# Designing a nanobody against a PqqD family protein

This site on a PqqD family protein from Bacillota poses a mixed chemical problem: a strand offers backbone hydrogen bonds, while neighbouring helices set hydrophobic side chains among acidic ones. All structures and binding effects here are computed estimates that await experimental testing.

Target: MRLIEDHILRRVHGNVVLVPLSDNETDFKGMIVLNHSGEFVCRMLQQDTNRERLIEGLALEYEMKPEQVAADLDAFLSELDACHILIR

Starting nanobody: DVQLQASGGGSVQAGGSLRLSCVASQNISTFIDMGWYRQVPGSQRERVALISAFYTSLAGSVEGRFTISRDNAKNSIYLQMNNLKPEDSAVYYCRATSSGSYWGQGTQVTVSS

Folding the sequences together gives this model.
């Protein structure tokens, strides 16, 4: 899985954001502002990766239990899918 | 059973500010996400803001004017609403997601010209 294009991950006025490009769905038209953990995930998604590598990276980087991070990650990936910016 | 109590609504003039609060009956760090939705009579409820462990999101209509935040110590999320417009008038609902969705009872926001 990866982001559809690298330029949707942008820095705007010191914030790291995702700018959805899609006109296909109207479920969400806003802007996603990433914290450090969200930025970490999105940097990994600039190249092909998988759920297991994302969980391991988050657990190691933030000293979190894999099961604790998995639910939060799955919800984040679902939001990216809903914005049509994630290639499975 | 999760209970969410929203407050901070009221009447303000255009250009004014309000801060909404939502207090949860349990530790909010156990939720996947929390957020704010709003509804005017006769319309569907729309997502305004969402906060999670990885990101915040804001609807395009409120970007640059509203800010969502949370305070785990107080089991609360907040919606800071600045530069309010008459079109922001609605009932605002707090939502939390875990194994299911939980909704607060809503708080009225009224913005006059």
């Amino acid at each position: 899985m990866r982001l559809i294009e690298d330029h949707i991950l942008r820095r705007v006025h010191g914030n790291v954001v995702l700018v959805p490009l899609s006109d296909n769905e109207t479920d969400f038209k806003g802007m996603i502002v990433l914290n450090h953990s969200g930025e970490f995930v999105c940097r990994m998604l600039q190249q092909d990766t998988n759920r297991e590598r994302l969980i391991e990276g988050l657990a190691l980087e933030y000293e979190m239990k894999p099961e604790q991070v998995a639910a939060d990650l799955d919800a984040f990936l679902s939001e990216l899918d809903a914005c049509h910016i994630l290639i499975r | 059973d999760v209970q969410l109590q929203a407050s901070g609504g009221g009447s303000v003039q255009a250009g004014g500010s309000l801060r909404l609060s939502c207090v949860a009956s349990q530790n909010i760090s156990t939720f996947i996400d929390m957020g704010w939705y709003r509804q005017v009579p006769g319309s569907q409820r729309e997502r305004v803001a969402l906060i999670s462990a990885f990101y915040t999101s804001l609807a395009g209509s409120v970007e640059g004017r509203f800010t969502i935040s949370r305070d785990n110590a107080k089991n609360s999320i907040y919606l800071q609403m600045n530069n309010l417009k008459p079109e922001d008038s609605a009932v605002y609902y707090c939502r939390a997601t875990s194994s299911g969705s939980y909704w607060g009872q809503g708080t009225q926001v009224t913005v006059s010209s």

Numbering is sequential along each chain, without an antibody numbering scheme. Substitutions are always in the binder, and each variant is compared with the template, the best design so far.

## S57D + L58P

Q: What does S57D + L58P do in CDR2?

A: Computed binding goes down sharply, and no reliable pose emerges. Binder Ser57 lies against target Phe28 and Ile32, an unpromising setting for a charge. Binder Leu58 makes a backbone hydrogen bond with target Met31, which proline, lacking an amide hydrogen, may disrupt.

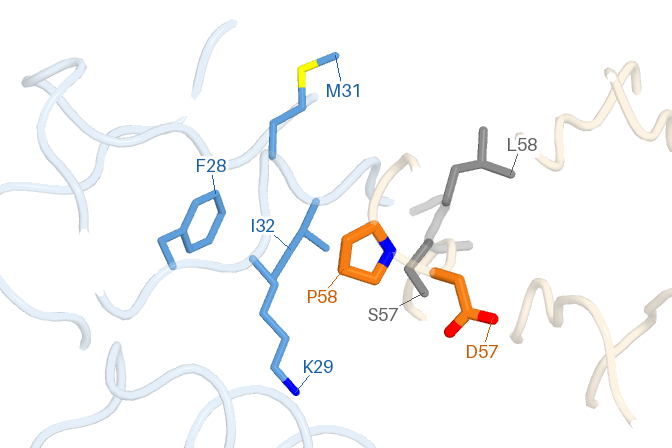
S57D + L58P near target Phe28, Met31 and Ile32, with old side chains gray, new ones orange and target residues blue. Only one of the repeated predictions is pictured each time, with dashes for its possible hydrogen bonds; the text goes by what most predictions agree on, which may be fewer bonds.

## I32W + F54A

Q: How does I32W + F54A, spanning CDR1 and CDR2, fare?

A: It ranks far worse, without a dependable pose. Binder Phe54 nestles among target helix residues including Val41, Leu58, Leu73 and Phe76, a space alanine probably cannot fill. Binder Ile32 only grazes the target, though tryptophan's bulk could also matter.

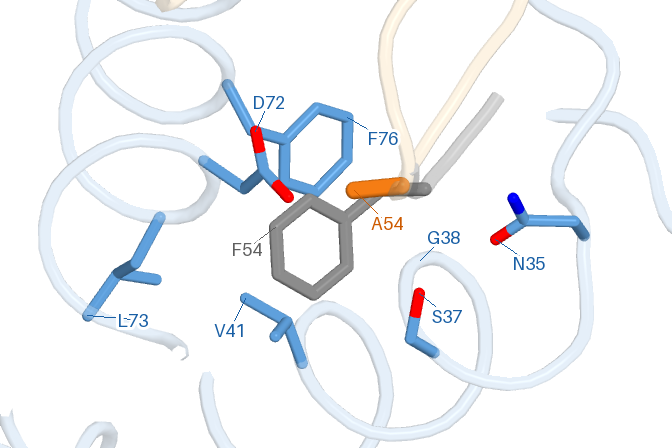
F54A beside target Val41, Leu73 and Phe76.

## I32Y + Y55F

Q: What follows from I32Y + Y55F?

A: Predicted binding is greatly reduced, and placement becomes uncertain. Binder Tyr55, in CDR2, touches target Ile32, Leu34, Phe76 and Glu79. Phenylalanine keeps the ring but drops the hydroxyl; that loss cannot be separated from the larger CDR1 residue.

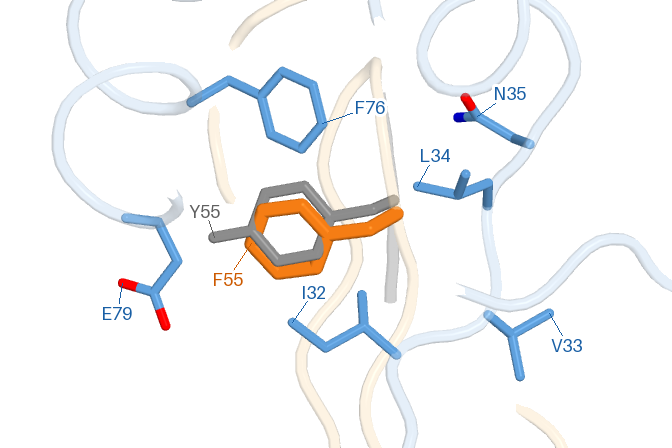
Y55F beside target Ile32, Leu34, Phe76 and Glu79.

## F54Y + Y55P

Q: What is the effect of F54Y + Y55P?

A: The predicted effect is strongly negative, leaving no trustworthy pose. Tyrosine brings a hydroxyl into largely hydrophobic surroundings. Proline removes the next aromatic ring and may distort CDR2 where it pairs with the target's backbone.

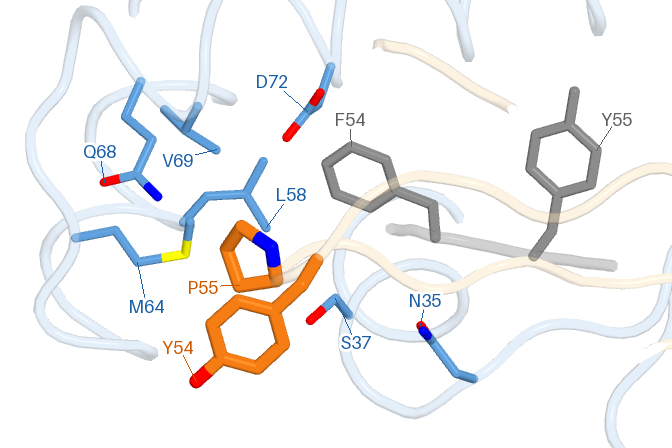
F54Y + Y55P laid onto the template's pose, near target Asn35, Ser37, Leu58 and Asp72.

## Y55W + A59G

Q: How does Y55W + A59G compare?

A: It is expected to be a much weaker binder, with no settled pose. Tryptophan may be too broad for tyrosine's place between strand and helix. Binder Ala59 just brushes target Gly30, but glycine could loosen CDR2.

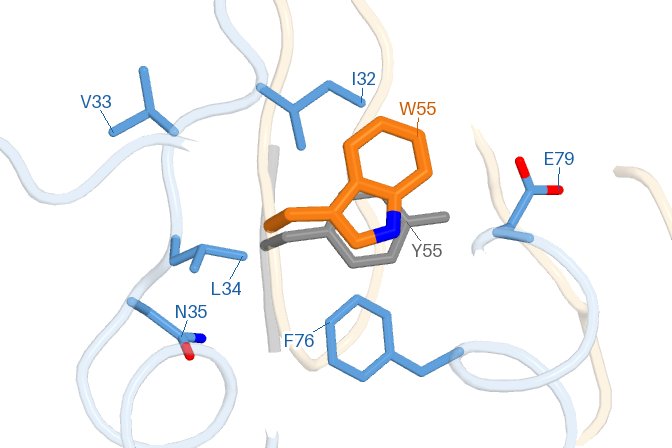
Y55W beside target Ile32, Leu34 and Phe76.

## I32Q + Y55I

Q: What happens with I32Q + Y55I?

A: Computed binding goes down steeply, and the pose is unresolved. Branched isoleucine is hydrophobic but probably lacks tyrosine's reach toward target Phe76 and Glu79. The contribution of the peripheral glutamine is unknown.

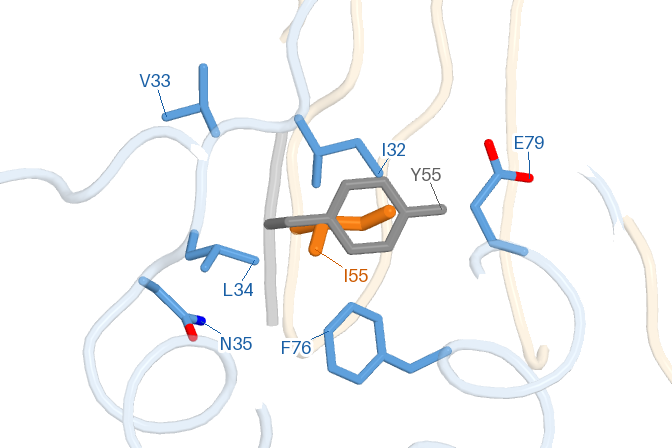
Y55I beside target Leu34, Phe76 and Glu79.

## F54N + Y55V

Q: Where does F54N + Y55V rank?

A: It ranks far worse, with no credible placement. Both rings give way to smaller side chains, one polar, plausibly leaving the hydrophobic surface around target Phe76 uncovered.

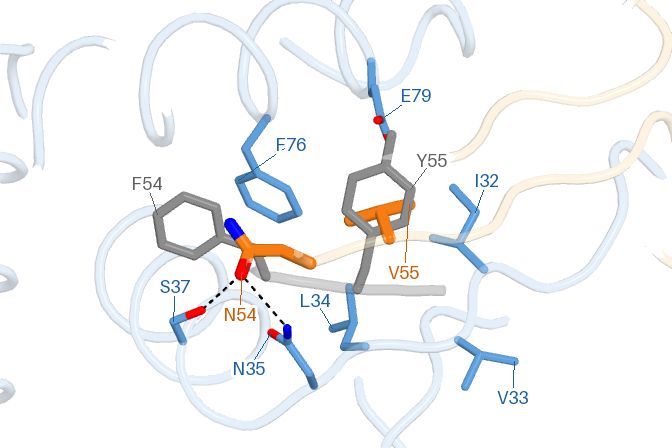
F54N + Y55V near target Ile32, Leu34 and Phe76.

## F54W + S57L

Q: What does F54W + S57L change?

A: Predicted binding is reduced. Binder Trp54 keeps phenylalanine's partners and adds side contact with target Asn35, while binder Leu57 reaches target Glu79. However, binder Tyr55 loses target Leu34, suggesting that the extra bulk shifts the loop.

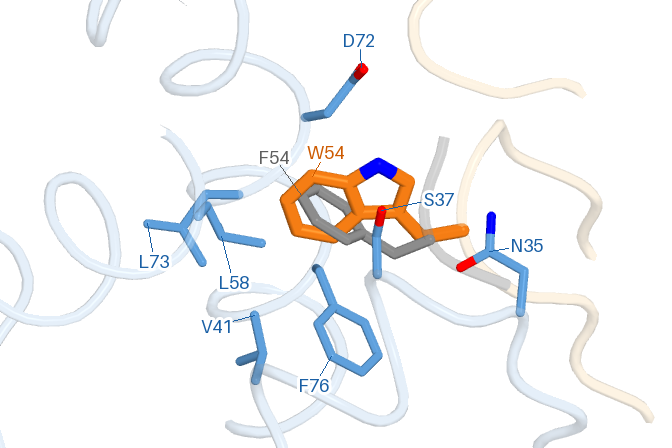
F54W among target Asn35, Val41, Leu73 and Phe76.

## I32L + Y55K

Q: How does I32L + Y55K perform?

A: The predicted effect is heavily negative, and no pose is convincing. Lysine could in principle pair with target Glu79, but it replaces a ring resting on hydrophobic residues. That seems a likelier cause than the conservative CDR1 substitution.

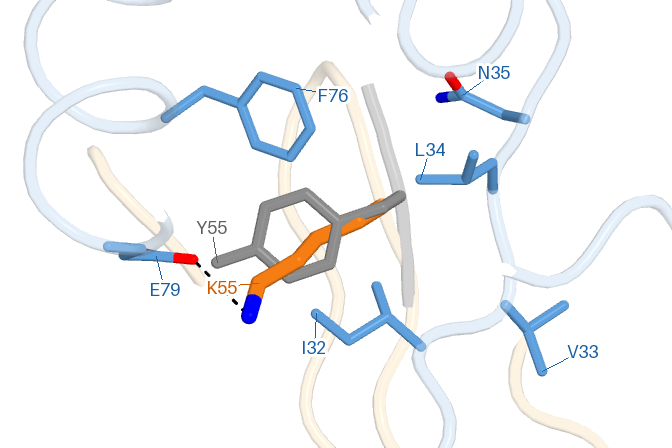
Y55K beside target Ile32, Phe76 and Glu79.

## F54Y + S57M

Q: What comes of F54Y + S57M?

A: Computed binding goes down. Binder Tyr54 retains phenylalanine's contacts and Met57 adds target Glu79, so the contacts do not explain the drop. Burying a hydroxyl or crowding that acid may be costly. Because Tyr54 permits a pose here, proline becomes the main suspect in F54Y + Y55P.

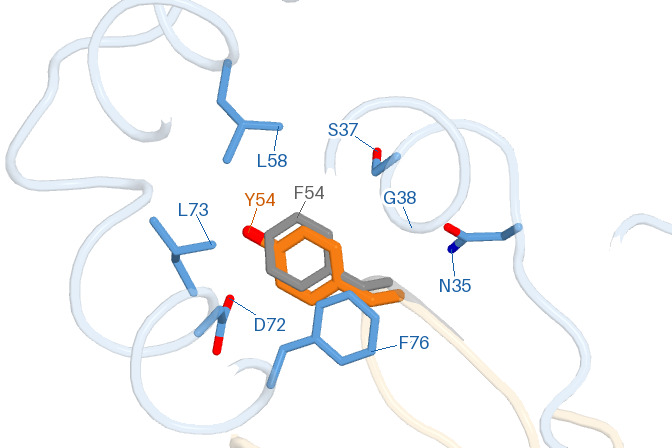
F54Y among target Ser37, Leu58, Leu73 and Phe76.

## I32K + T56Y

Q: What does I32K + T56Y do?

A: Predicted binding is essentially unchanged, so the template stays. Binder Lys32 rests against target Ala75. In CDR2, Tyr56 keeps threonine's backbone bond with target Val33 and also leans on that residue. Meanwhile binder Leu58 and framework Glu63 lose their hold on target Met31, perhaps cancelling the gains.

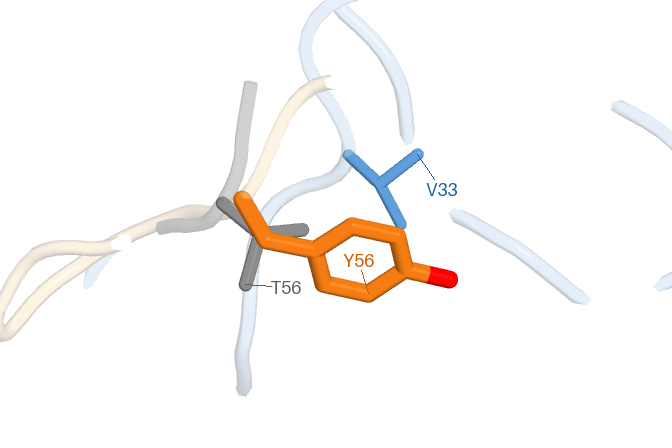
T56Y beside target Val33.

## L58Y + S98G

Q: How does L58Y + S98G fare?

A: It ranks better and becomes the template. Binder Tyr58 preserves the backbone bond with target Met31 and adds contact with target Val33, plausibly covering that hydrophobic side chain with its ring. Position 98, in CDR3, has no lasting target contact before or after, though an indirect contribution remains possible.

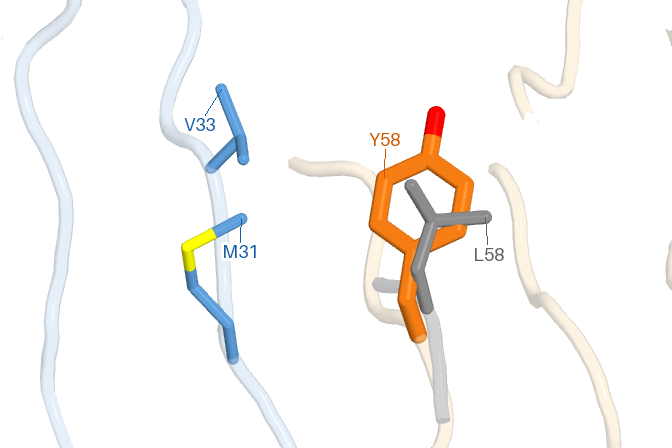
L58Y beside target Met31 and Val33.

## I32S + Y55F

Q: What is the result of I32S + Y55F?

A: It is expected to be a weaker binder than the new template. Binder Ser32 only skims target Asp72, Phe55 lacks tyrosine's contact with target Leu34, and binder Phe54 loses target Val41. Both variants carrying Y55F decline, hinting that the hydroxyl matters, but both also alter position 32.

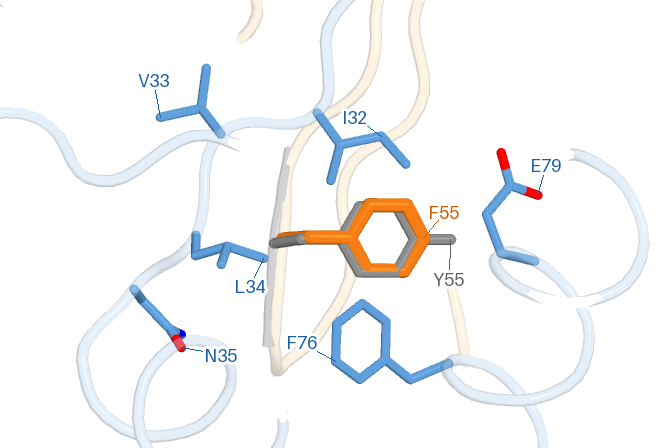
Y55F near target Ile32, Leu34, Phe76 and Glu79.

## A53G + F54L

Q: How does A53G + F54L in CDR2 compare?

A: It ranks about level, and neither substitution is kept. Both positions retain their backbone bonds to target Asn35, but glycine loses alanine's contact with target Asp72. Leucine touches a smaller patch, target Ser37, Asp72 and Phe76, and binder Tyr55 loses target Leu34. A medium hydrophobic side chain apparently suffices at 54.

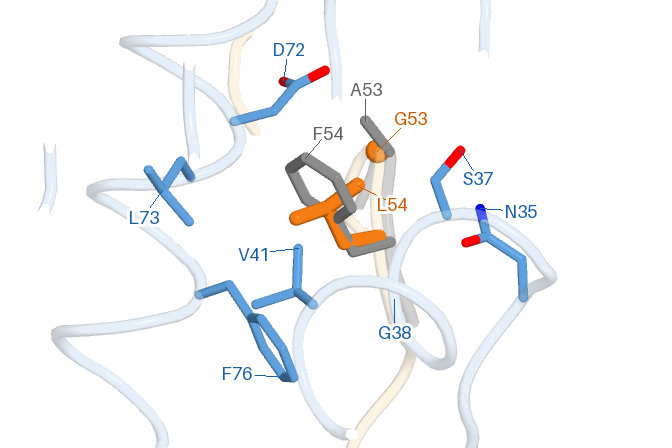
A53G + F54L near target Asn35, Ser37, Asp72 and Phe76.

## Y55D + S57G

Q: What follows from Y55D + S57G?

A: Predicted binding is severely reduced, with no reliable pose. Aspartate puts a negative charge near hydrophobic residues and target Glu79, which may repel it. Glycine removes the serine side chain beside target Ile32 and could make the loop more flexible.

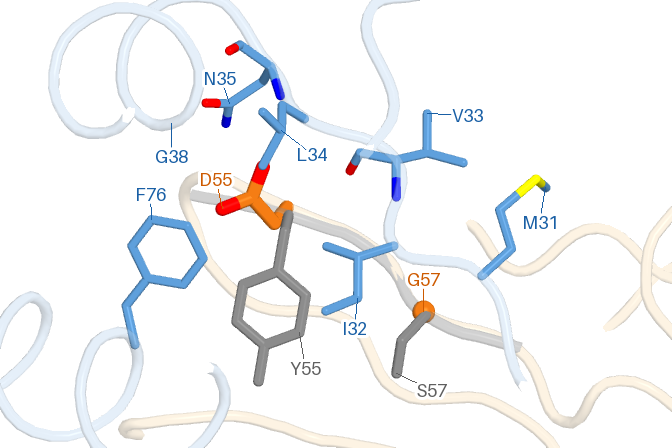
Y55D + S57G laid onto the template's pose, near target Ile32, Leu34 and Phe76.

## T30R + F54L

Q: What is the effect of T30R + F54L?

A: Predicted binding is improved, and both substitutions are kept. Binder Leu54 holds the backbone bond with target Asn35 and touches target Ser37, Leu58 and Phe76, while binder Tyr55 again loses target Leu34. In CDR1, neither Thr30 nor Arg30 makes steady contact, so the contacts do not explain the gain. Retaining Ala53 may help, as may arginine's long-range attraction to the target's acids.

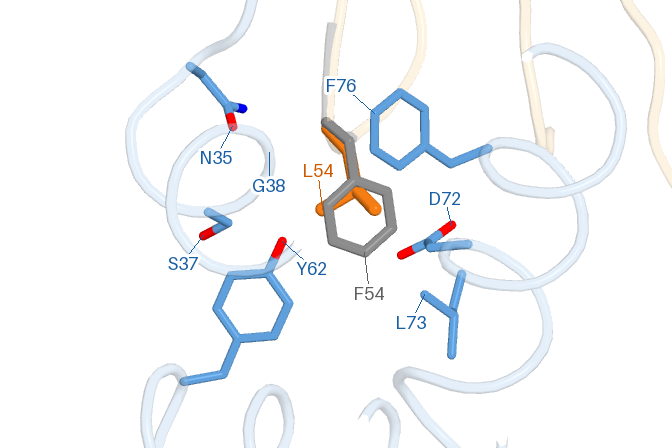
F54L among target Asn35, Ser37 and Phe76.

## What this target wants

The best design carries T30R + F54L + L58Y + S98G. It ranks better than the start, and its interface is predicted with moderate confidence.

Final nanobody: DVQLQASGGGSVQAGGSLRLSCVASQNISRFIDMGWYRQVPGSQRERVALISALYTSYAGSVEGRFTISRDNAKNSIYLQMNNLKPEDSAVYYCRATGSGSYWGQGTQVTVSS

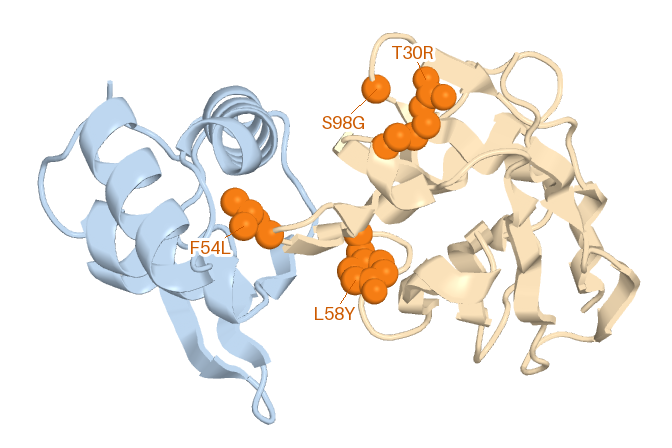
The final complex, with the target pale blue, the binder pale orange and side chains that differ from the start as orange spheres.

The predictions favor an interface carried by CDR2, with binder positions 53 and 54 hydrogen-bonding through their backbone to target Asn35, 56 to Val33, and 58 to Met31. From the binder's framework, Arg47 forms a salt bridge with target Glu79, and Glu63 touches target Met31.

In the binder, they favor alanine at 53, leucine or phenylalanine at 54 against the helices, tyrosine at 55 between strand and helix, serine at 57, and tyrosine at 58 over target Val33. Every variant replacing Tyr55 or Ser57 ranks worse. The predictions also argue against proline in this stretch and against tiny, polar or oversized residues at 54. Because substitutions always come in pairs, each individual preference remains an inference.